The target is DNA replication complex GINS protein PSF3 from Bursaphelenchus.

Target sequence: MGTNSIRNESNAMYTRWKLDGTVWDEEEYMDVDDIIASQANVQCLLRPQIAKEVLPYAQLHSSTTIPPRGIKGNIGVWLLKNLMYGELIVPSTYTSAARQILHAGAWVLNFDTDKRYFYELGINLAEVLNNDDRCKPAQEMIKMLRDTYMARQGKIYPLTIDKESRPTKMSQLEARLFFKGQYSEARMKEWWIGVAKEKRTTKKRFKR

Starting binder: SKKAEELFEEMEKLAKGEGEASDPAEWLREKGLLPESASSSINPARLIALMLAIFKRLKRIDPNISDDEVLALFQMLARQ

Predicted starting complex, target first:
């Protein structure tokens, strides 16, 4: 019943995941995903007191004169998290308007392409906000990410039973869960078979 | 009510085949996570393993999530 296109894409995703390390060491893979997400550039309002050496990291020319009000730049989240050179300008993906769209149909949205690290980036941005004493916006972002994740599980979970399904529309975090679910289904069938054999063998051995 | 970490530890033990509740279906029923009308085609051990994986990801998003919120999600999933 499977199609060559679906099987090939699932195998490619599974193979890539396997090649990046162990399939079952999820904490290390999710830590790597977090690091990858922190490489994203985000807009911030750079403070006028920053050193000129930081300007290239904000994608600004080294000769740029910083106005007294500050200047917008694009800086890696990892750098903004640790050095607080400016005030984060929350990306449109995580604004209150985007939250309304997510509330209306979280499971319909496609995270497959330009939102592959939606959860990981959002978590990083919440940390930036919290480090800048913007604790309420940080808490609101975490709630949005949590609610979105929970709403989408109703769609993802049934797909894990069907060995022919593909992880379409899924972010990286969700795709890792999806493949773990497909793999777990195969392993659990083998486990149940082994348990049944053990019970039958044990019963014979003790005869009562 | 209990923090979600205690639920996580119970699920981890069951996924490894440890603990006194060696019957995953009984544990799920006790927690209200497996309806009494559930068909025999449901694989309870797989359901626990998936719930555990879902929980790990949920805790990375929100480390402060409560037992009640986690159980509510699992109850919704179990009706599928």
């Amino acid at each position: 019943m499977g199609t060559n296109s679906i099987r090939n894409e699932s195998n490619a995703m599974y193979t890539r995941w396997k090649l990046d390390g162990t399939v079952w060491d999820e904490e290390e893979y999710m830590d790597v995903d977090d690091i990858i997400a922190s490489q994203a550039n985000v807009q911030c309002l750079l403070r006028p007191q920053i050193a000129k050496e930081v300007l290239p990291y904000a994608q600004l020319h080294s000769s740029t004169t910083i106005p007294p009000r500050g200047i917008k730049g694009n800086i890696g989240v990892w750098l903004l998290k640790n050095l607080m050179y400016g005030e984060l300008i929350v990306p449109s993906t995580y604004t209150s308007a985007a939250r309304q769209i997510l509330h209306a149909g979280a499971w319909v949205l496609n995270f497959d392409t330009d939102k592959r690290y939606f959860y990981e980036l959002g978590i990083n941005l919440a940390e930036v906000l919290n480090n800048d004493d913007r604790c309420k916006p940080a808490q609101e972002m975490i709630k949005m990410l949590r609610d979105t994740y929970m709403a989408r599980q109703g769609k993802i979970y049934p797909l894990t039973i069907d060995k022919e399904s593909r992880p379409t529309k899924m972010s990286q975090l969700e795709a890792r869960l999806f493949f773990k679910g497909q793999y777990s289904e195969a392993r659990m069938k083998e486990w149940w078979i082994g348990v049944a054999k053990e019970k039958r063998t044990t019963k014979k051995r003790f005869k009562r | 009510s209990k923090k979600a970490e205690e639920l996580f530890e119970e699920m981890e033990k069951l996924a490894k085949g440890e603990g006194e509740a060696s019957d995953p279906a009984e544990w799920l029923r006790e927690k209200g996570l497996l309806p009494e009308s559930a068909s025999s085609s449901i694989n309870p051990a797989r359901l626990i393993a998936l719930m555990l994986a879902i929980f790990k990801r949920l805790k990375r998003i929100d480390p402060n999530i409560s037992d009640d919120e986690v159980l509510a999600l699992f109850q919704m999933l179990a009706r599928q």

All structures and effects described here are model predictions, untested by experiment.

## Candidate 1

Introduced together into the starting binder, our first template, p.Arg46Tyr, p.Ala49Val and p.Arg60Ile are predicted to be neutral for binding. The binder gives up salt bridges from Arg46 to target Glu185 and from Arg60 to target Glu27 and Asp31, while Val49 settles against target Trp24 and Met188. Losses and gains may offset each other, and the template stands.

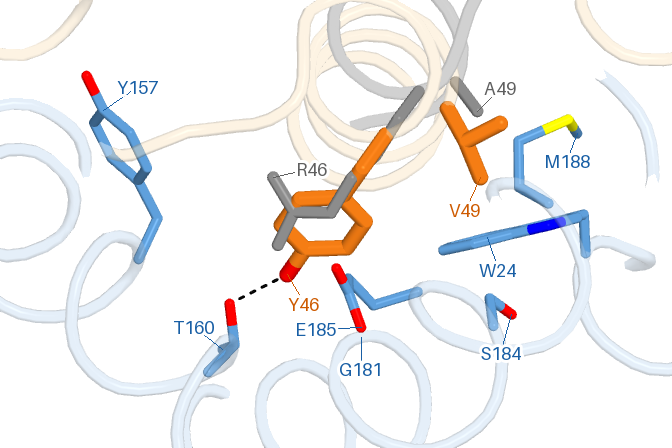
Changes p.Arg46Tyr and p.Ala49Val near target Trp24, Thr160, Glu185 and Met188, with old side chains gray, new ones orange and target residues blue. Only one of the repeated predictions is pictured each time, with dashes for its possible hydrogen bonds; the description keeps to bonds found in a majority of the models.

## Candidate 2

Upon p.Glu69Asp, the complex is predicted to form about as readily. The shorter acid in binder helix 4 loses its salt bridge to target Arg146, which suggests that this pairing is dispensable. The change is not kept.

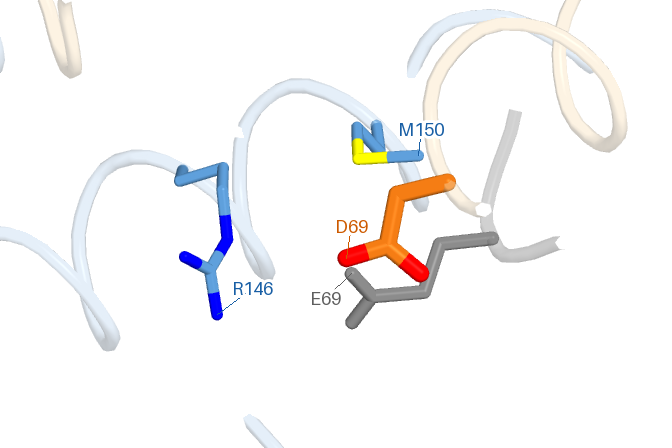
Change p.Glu69Asp beside target Arg146 and Met150.

## Candidate 3

Incorporating p.Arg57Ile is expected to leave affinity about the same. In binder helix 3, Arg57 pairs with target Glu26 and hydrogen-bonds to the backbone of target Leu173. Isoleucine does neither, but retains contact with target Tyr149 and Leu173, apparently enough here. The template is unchanged.

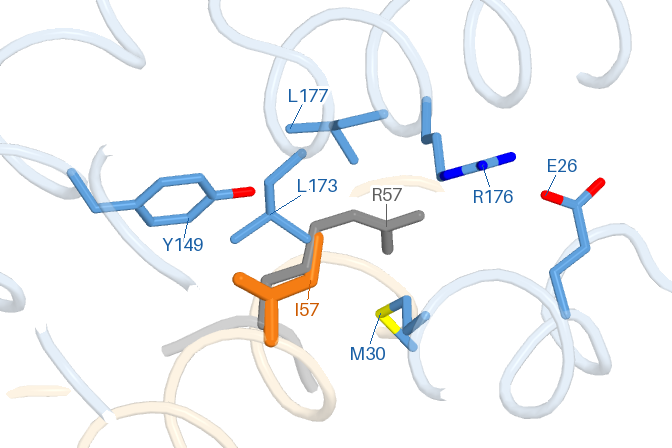
Change p.Arg57Ile among target Glu26, Tyr149 and Leu173.

## Candidate 4

In this binder, p.Ile65Glu is a neutral change for predicted binding. Both side chains at this loop position lie against target Arg146, and the new acid forms no salt bridge with it. Proximity to an opposite charge does not guarantee a gain, and Ile65 stays.

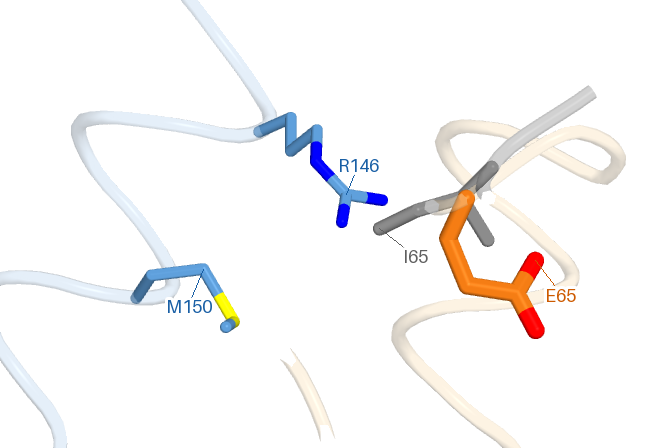
Change p.Ile65Glu near target Arg146 and Met150.

## Candidate 5

Upon p.Arg46Met, p.Arg57Met and p.Gln80Tyr, the modelled complex forms far less readily. The binder's new methionines keep some packing but lose the arginines' hydrogen bonds and their salt bridges to target Glu185 and Glu26. Binder Tyr80 adds a hydrogen bond to the backbone of target Gly154. The loss cannot be assigned to any one change, and all are dropped.

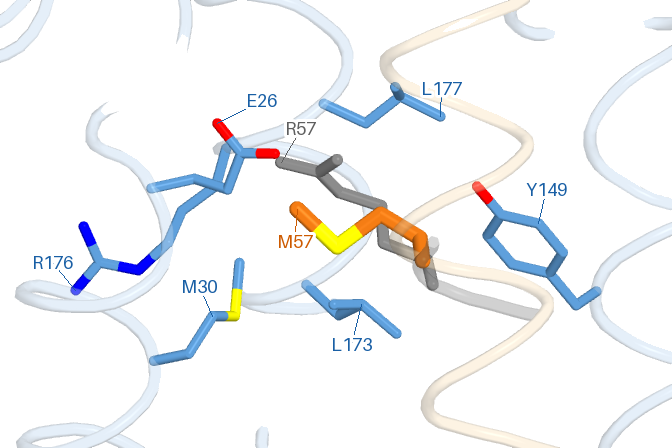
Change p.Arg57Met among target Glu26, Met30, Tyr149 and Leu173.

## Candidate 6

Incorporating p.Asn43Asp, p.Arg57Leu and p.Leu77Glu is predicted to reduce affinity sharply. In the template, these positions meet target Trp192, Tyr149 and Tyr157, respectively. Acids may sit poorly beside aromatic rings, but the candidate has no reliable placement from which to judge. We keep the template.

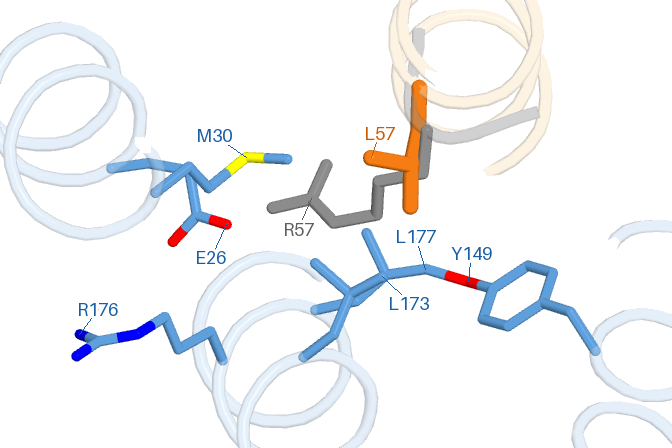
Change p.Arg57Leu with target Glu26, Tyr149 and Leu173.

## Candidate 7

Introduced alone, p.Ala49Tyr is an improvement for predicted binding. The alanine in binder helix 3 only grazes target Ser184 and Met188. Tyrosine reaches target Trp24, Lys180 and Met188, and hydrogen-bonds to that lysine. A ring with a polar tip plausibly suits this underfilled, partly hydrophobic space. This candidate becomes the template.

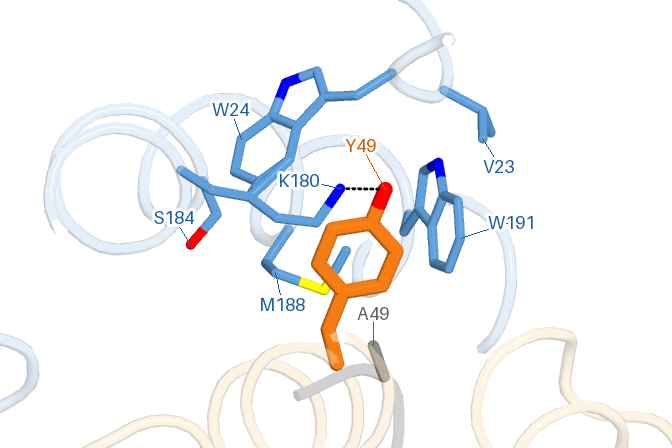
Change p.Ala49Tyr among target Trp24, Lys180, Ser184 and Met188.

## Candidate 8

Upon p.Tyr49Trp, p.Arg60Met and p.Leu77Asn, the complex is expected to form less readily. The binder shifts, and its Trp49 meets target Leu19 and Met188, leaving Trp24 and Lys180. Binder Met60 cannot form salt bridges, and binder Asn77 loses the packing against target Gln153 and Tyr157. Any of these could contribute, and none is retained.

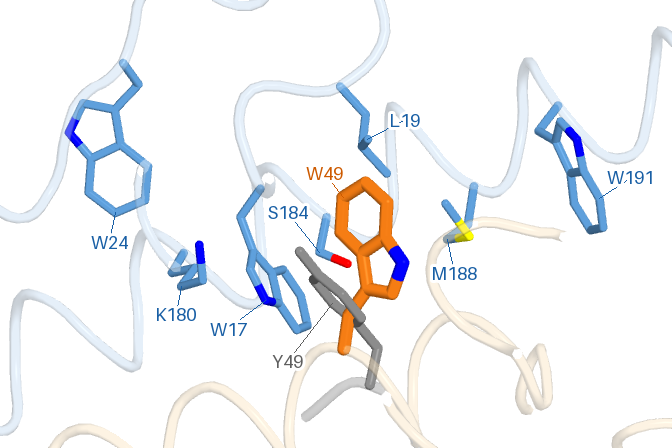
Change p.Tyr49Trp near target Leu19, Trp24, Lys180 and Met188.

## Candidate 9

Incorporating p.Arg57Met by itself greatly reduces predicted affinity. Methionine preserves the packing against target Met30, Tyr149, Leu173 and Leu177, but loses the Glu26 salt bridge and the Leu173 backbone hydrogen bond. Isoleucine lost those too, without penalty on the earlier template, so these contacts do not explain the drop. Arg57 stays in the template.

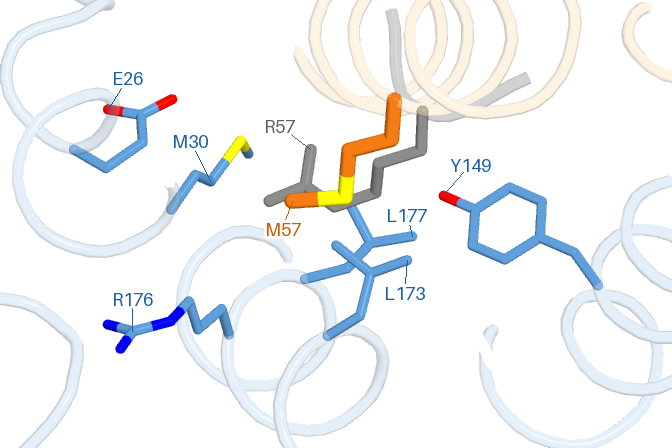
Change p.Arg57Met beside target Met30, Tyr149, Leu173 and Leu177.

## Candidate 10

Introduced as a set, p.Glu30Lys, p.Ala38Gly and p.Arg57Glu are neutral for modelled binding. Binder positions 30 and 38 make no lasting contact with the target. Binder Glu57 brings a like charge near target Glu26, yet still rests against Tyr149 and Leu173 as the binder shifts. A positive charge at 57 thus seems optional. The template stands.

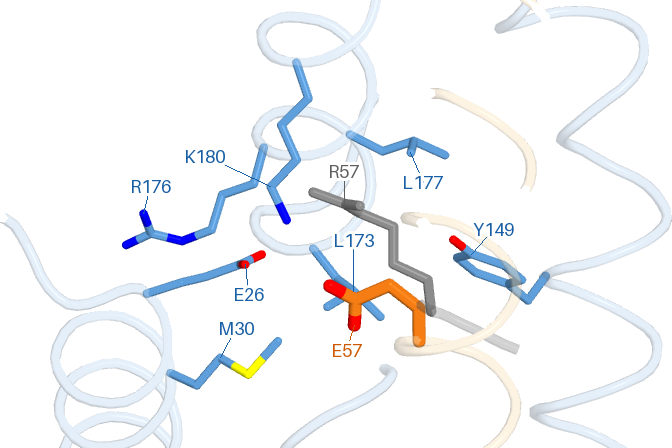
Change p.Arg57Glu near target Glu26, Tyr149 and Leu173.

## Candidate 11

Upon p.Leu58Trp, the predicted complex forms less readily. The leucine in binder helix 3 fits against target Tyr149 and Met150. Tryptophan also reaches target Arg146, but the binder moves and its Leu50 leaves target Thr160. The ring may be too bulky for this site, and Leu58 is retained.

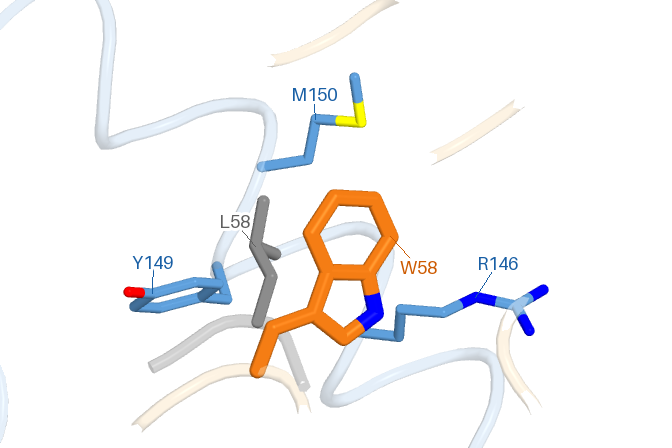
Change p.Leu58Trp against target Arg146, Tyr149 and Met150.

## Candidate 12

Incorporating p.Ile42Phe, p.Arg46His and p.Arg57Leu is expected to reduce affinity severely. In the template, binder Ile42 touches target Ile161, and binder Arg46 hydrogen-bonds to the nearby target backbone. No dependable binding arrangement emerges, so the cause is unresolved, although candidate 6 also carries Leu57. The set is discarded.

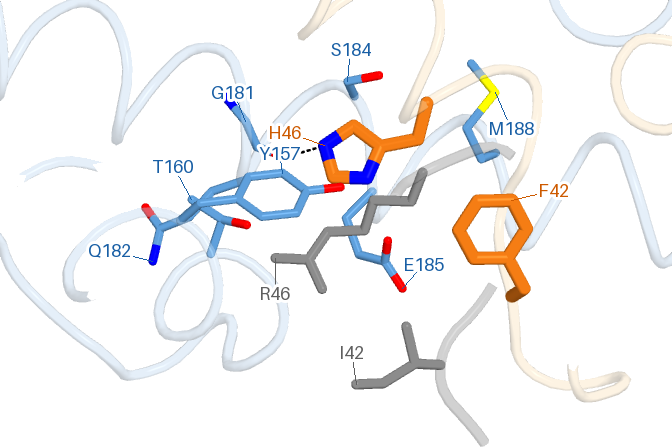
Changes p.Arg46His and p.Ile42Phe with target Tyr157, Thr160, Glu185 and Met188.

## Candidate 13

Introduced into the template, p.Leu77Gln is predicted to be a neutral change for binding. The leucine in binder helix 4 leans on target Gln153 and Tyr157, whereas glutamine only brushes the surface of the target after the binder shifts. That packing appears inessential, but the change brings no gain and is not kept.

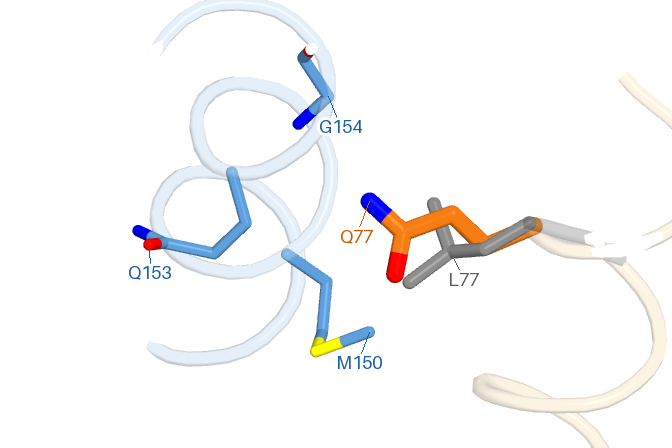
Change p.Leu77Gln near target Met150, Gln153 and Gly154, with the old binder superimposed on the new pose.

## Candidate 14

Upon p.Asn43Ile, p.Ile54Val and p.Arg57Lys, the modelled complex forms less readily. Binder Ile43 gains hydrophobic contact with target Tyr14, Met188 and Trp192. However, the binder shifts, its smaller Val54 trades target Tyr157 and Leu177 for Tyr149, and its Lys57 misses target Glu26. The separate effects are unknown, and the template stays.

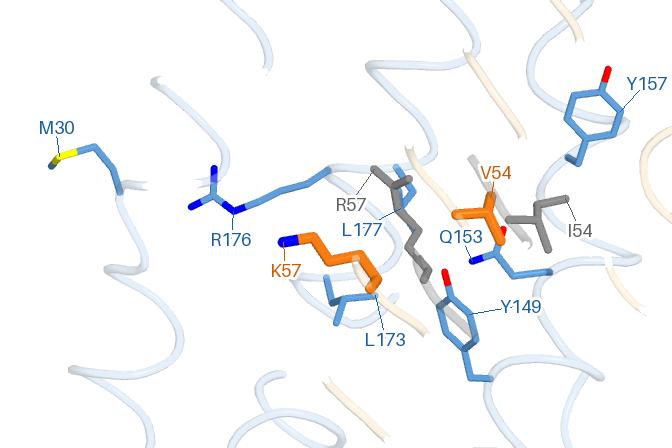
Changes p.Arg57Lys and p.Ile54Val among target Tyr149, Tyr157, Leu173 and Leu177.

## Candidate 15

Incorporating p.Asp62Glu is predicted to reduce affinity greatly. Both acids in this binder loop touch target Ile142 and form a salt bridge with target Arg146, although glutamate no longer nestles against the arginine. The extra methylene may strain the loop, but the local contacts hardly explain so large a loss. Asp62 is retained.

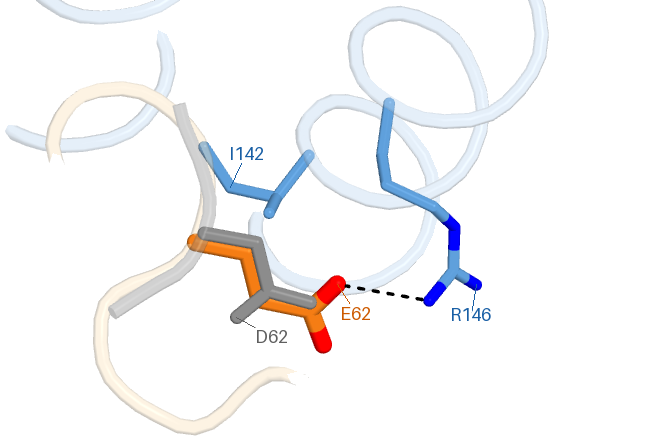
Change p.Asp62Glu beside target Ile142 and Arg146.

## Candidate 16

Introduced into the Tyr49 template, p.Glu69Asp is again neutral for predicted binding. As in candidate 2, aspartate falls short of a salt bridge with target Arg146. Binder position 69 therefore seems to tolerate a change in acid length that position 62 does not. The template is unchanged.

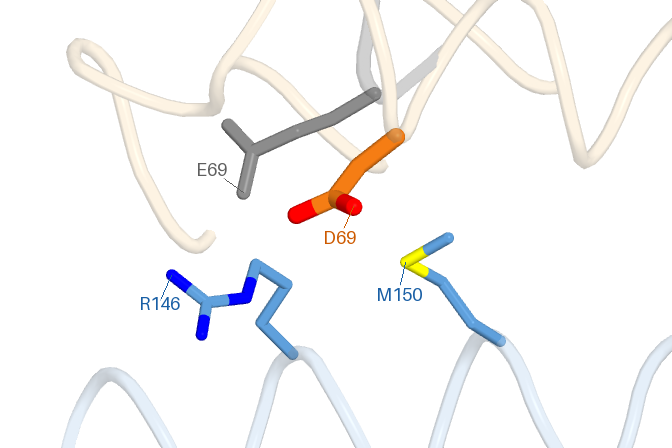
Change p.Glu69Asp near target Arg146 and Met150.

## Candidate 17

Upon p.Arg60Lys, p.Leu77Glu and p.Gln80Pro, the complex is expected to form far less readily. Binder Lys60 pairs with target Asp34 in place of Glu27 and Asp31. Binder Glu77 loses the packing against target Gln153 and Tyr157, and binder Pro80 makes no stable contact. Glu77 also appears in candidate 6, but is never tested alone. None of these changes is kept.

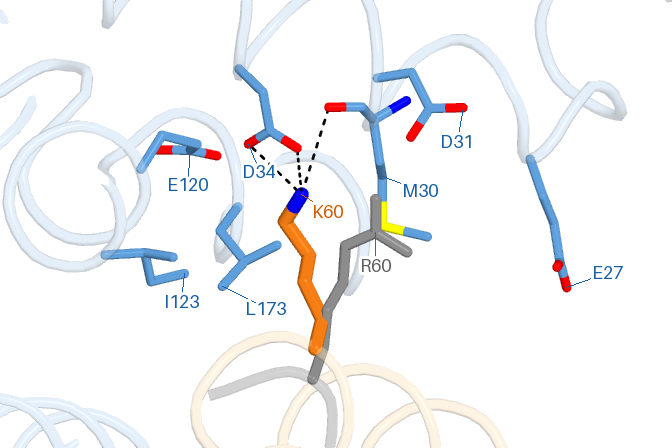
Change p.Arg60Lys among target Glu27, Met30, Asp31 and Asp34.

## Candidate 18

Incorporating p.Ala15Tyr, p.Arg46Ala and p.Arg57Gln is predicted to boost affinity. Tyr15, in binder helix 1, reaches target Met188, while binder Ala46 gives up the arginine's hydrogen bonds to the target backbone. Binder Gln57 loses the salt bridge to target Glu26, but keeps the Leu173 backbone hydrogen bond and adds one to Tyr149. The binder shifts, bringing its Leu50 against target Tyr157 and Leu177. Smaller side chains may let helix 3 seat better, though the credit belongs to the set, which is carried forward.

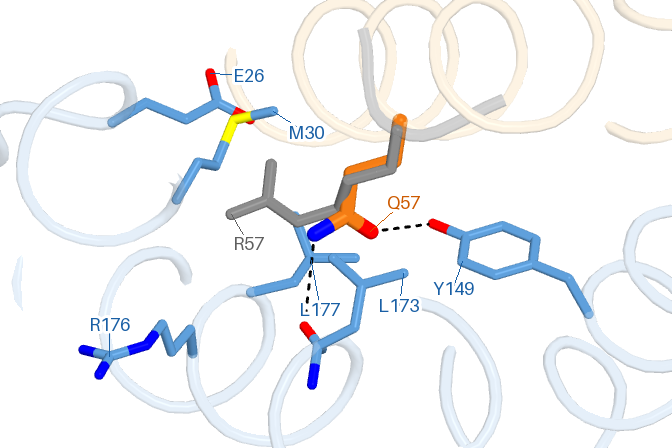
Change p.Arg57Gln among target Glu26, Tyr149, Leu173 and Leu177.

## The final design and what the target wants

Candidate 18 is the best overall. It carries p.Ala15Tyr, p.Arg46Ala, p.Ala49Tyr and p.Arg57Gln, has a confidently modelled interface, and is predicted to bind far better than the starting binder.

Final sequence: SKKAEELFEEMEKLYKGEGEASDPAEWLREKGLLPESASSSINPAALIYLMLAIFKQLKRIDPNISDDEVLALFQMLARQ

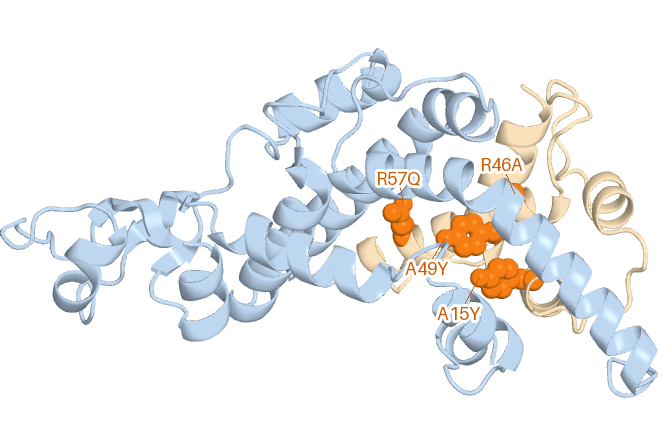
The final complex, with the target pale blue, the binder pale orange and side chains that differ from the start as orange spheres.

The predictions favor a hydrophobic face on binder helix 3, where Leu47, Leu50, Ile54, Leu58 and Ile61 cover a target surface built around Tyr149, Met150, Tyr157 and Leu177. Tyrosine at binder position 49, against target Lys180 and Met188, is the only gain traced to a single change. Binder Tyr15, Ala46 and Gln57 are favored as a group, with Gln57 offering an uncharged hydrogen-bonding partner to target Tyr149 and the Leu173 backbone.

Among the binder's charged positions, the predictions favor the short aspartate at 62 facing target Arg146, while 65 and 69 appear permissive. They disfavor Met57, Trp58 and Glu62 in the binder and, less certainly because they appear only in combinations, Leu57 and Glu77. Overall, they favor side chains that fit the available space over added bulk or preserving every salt bridge.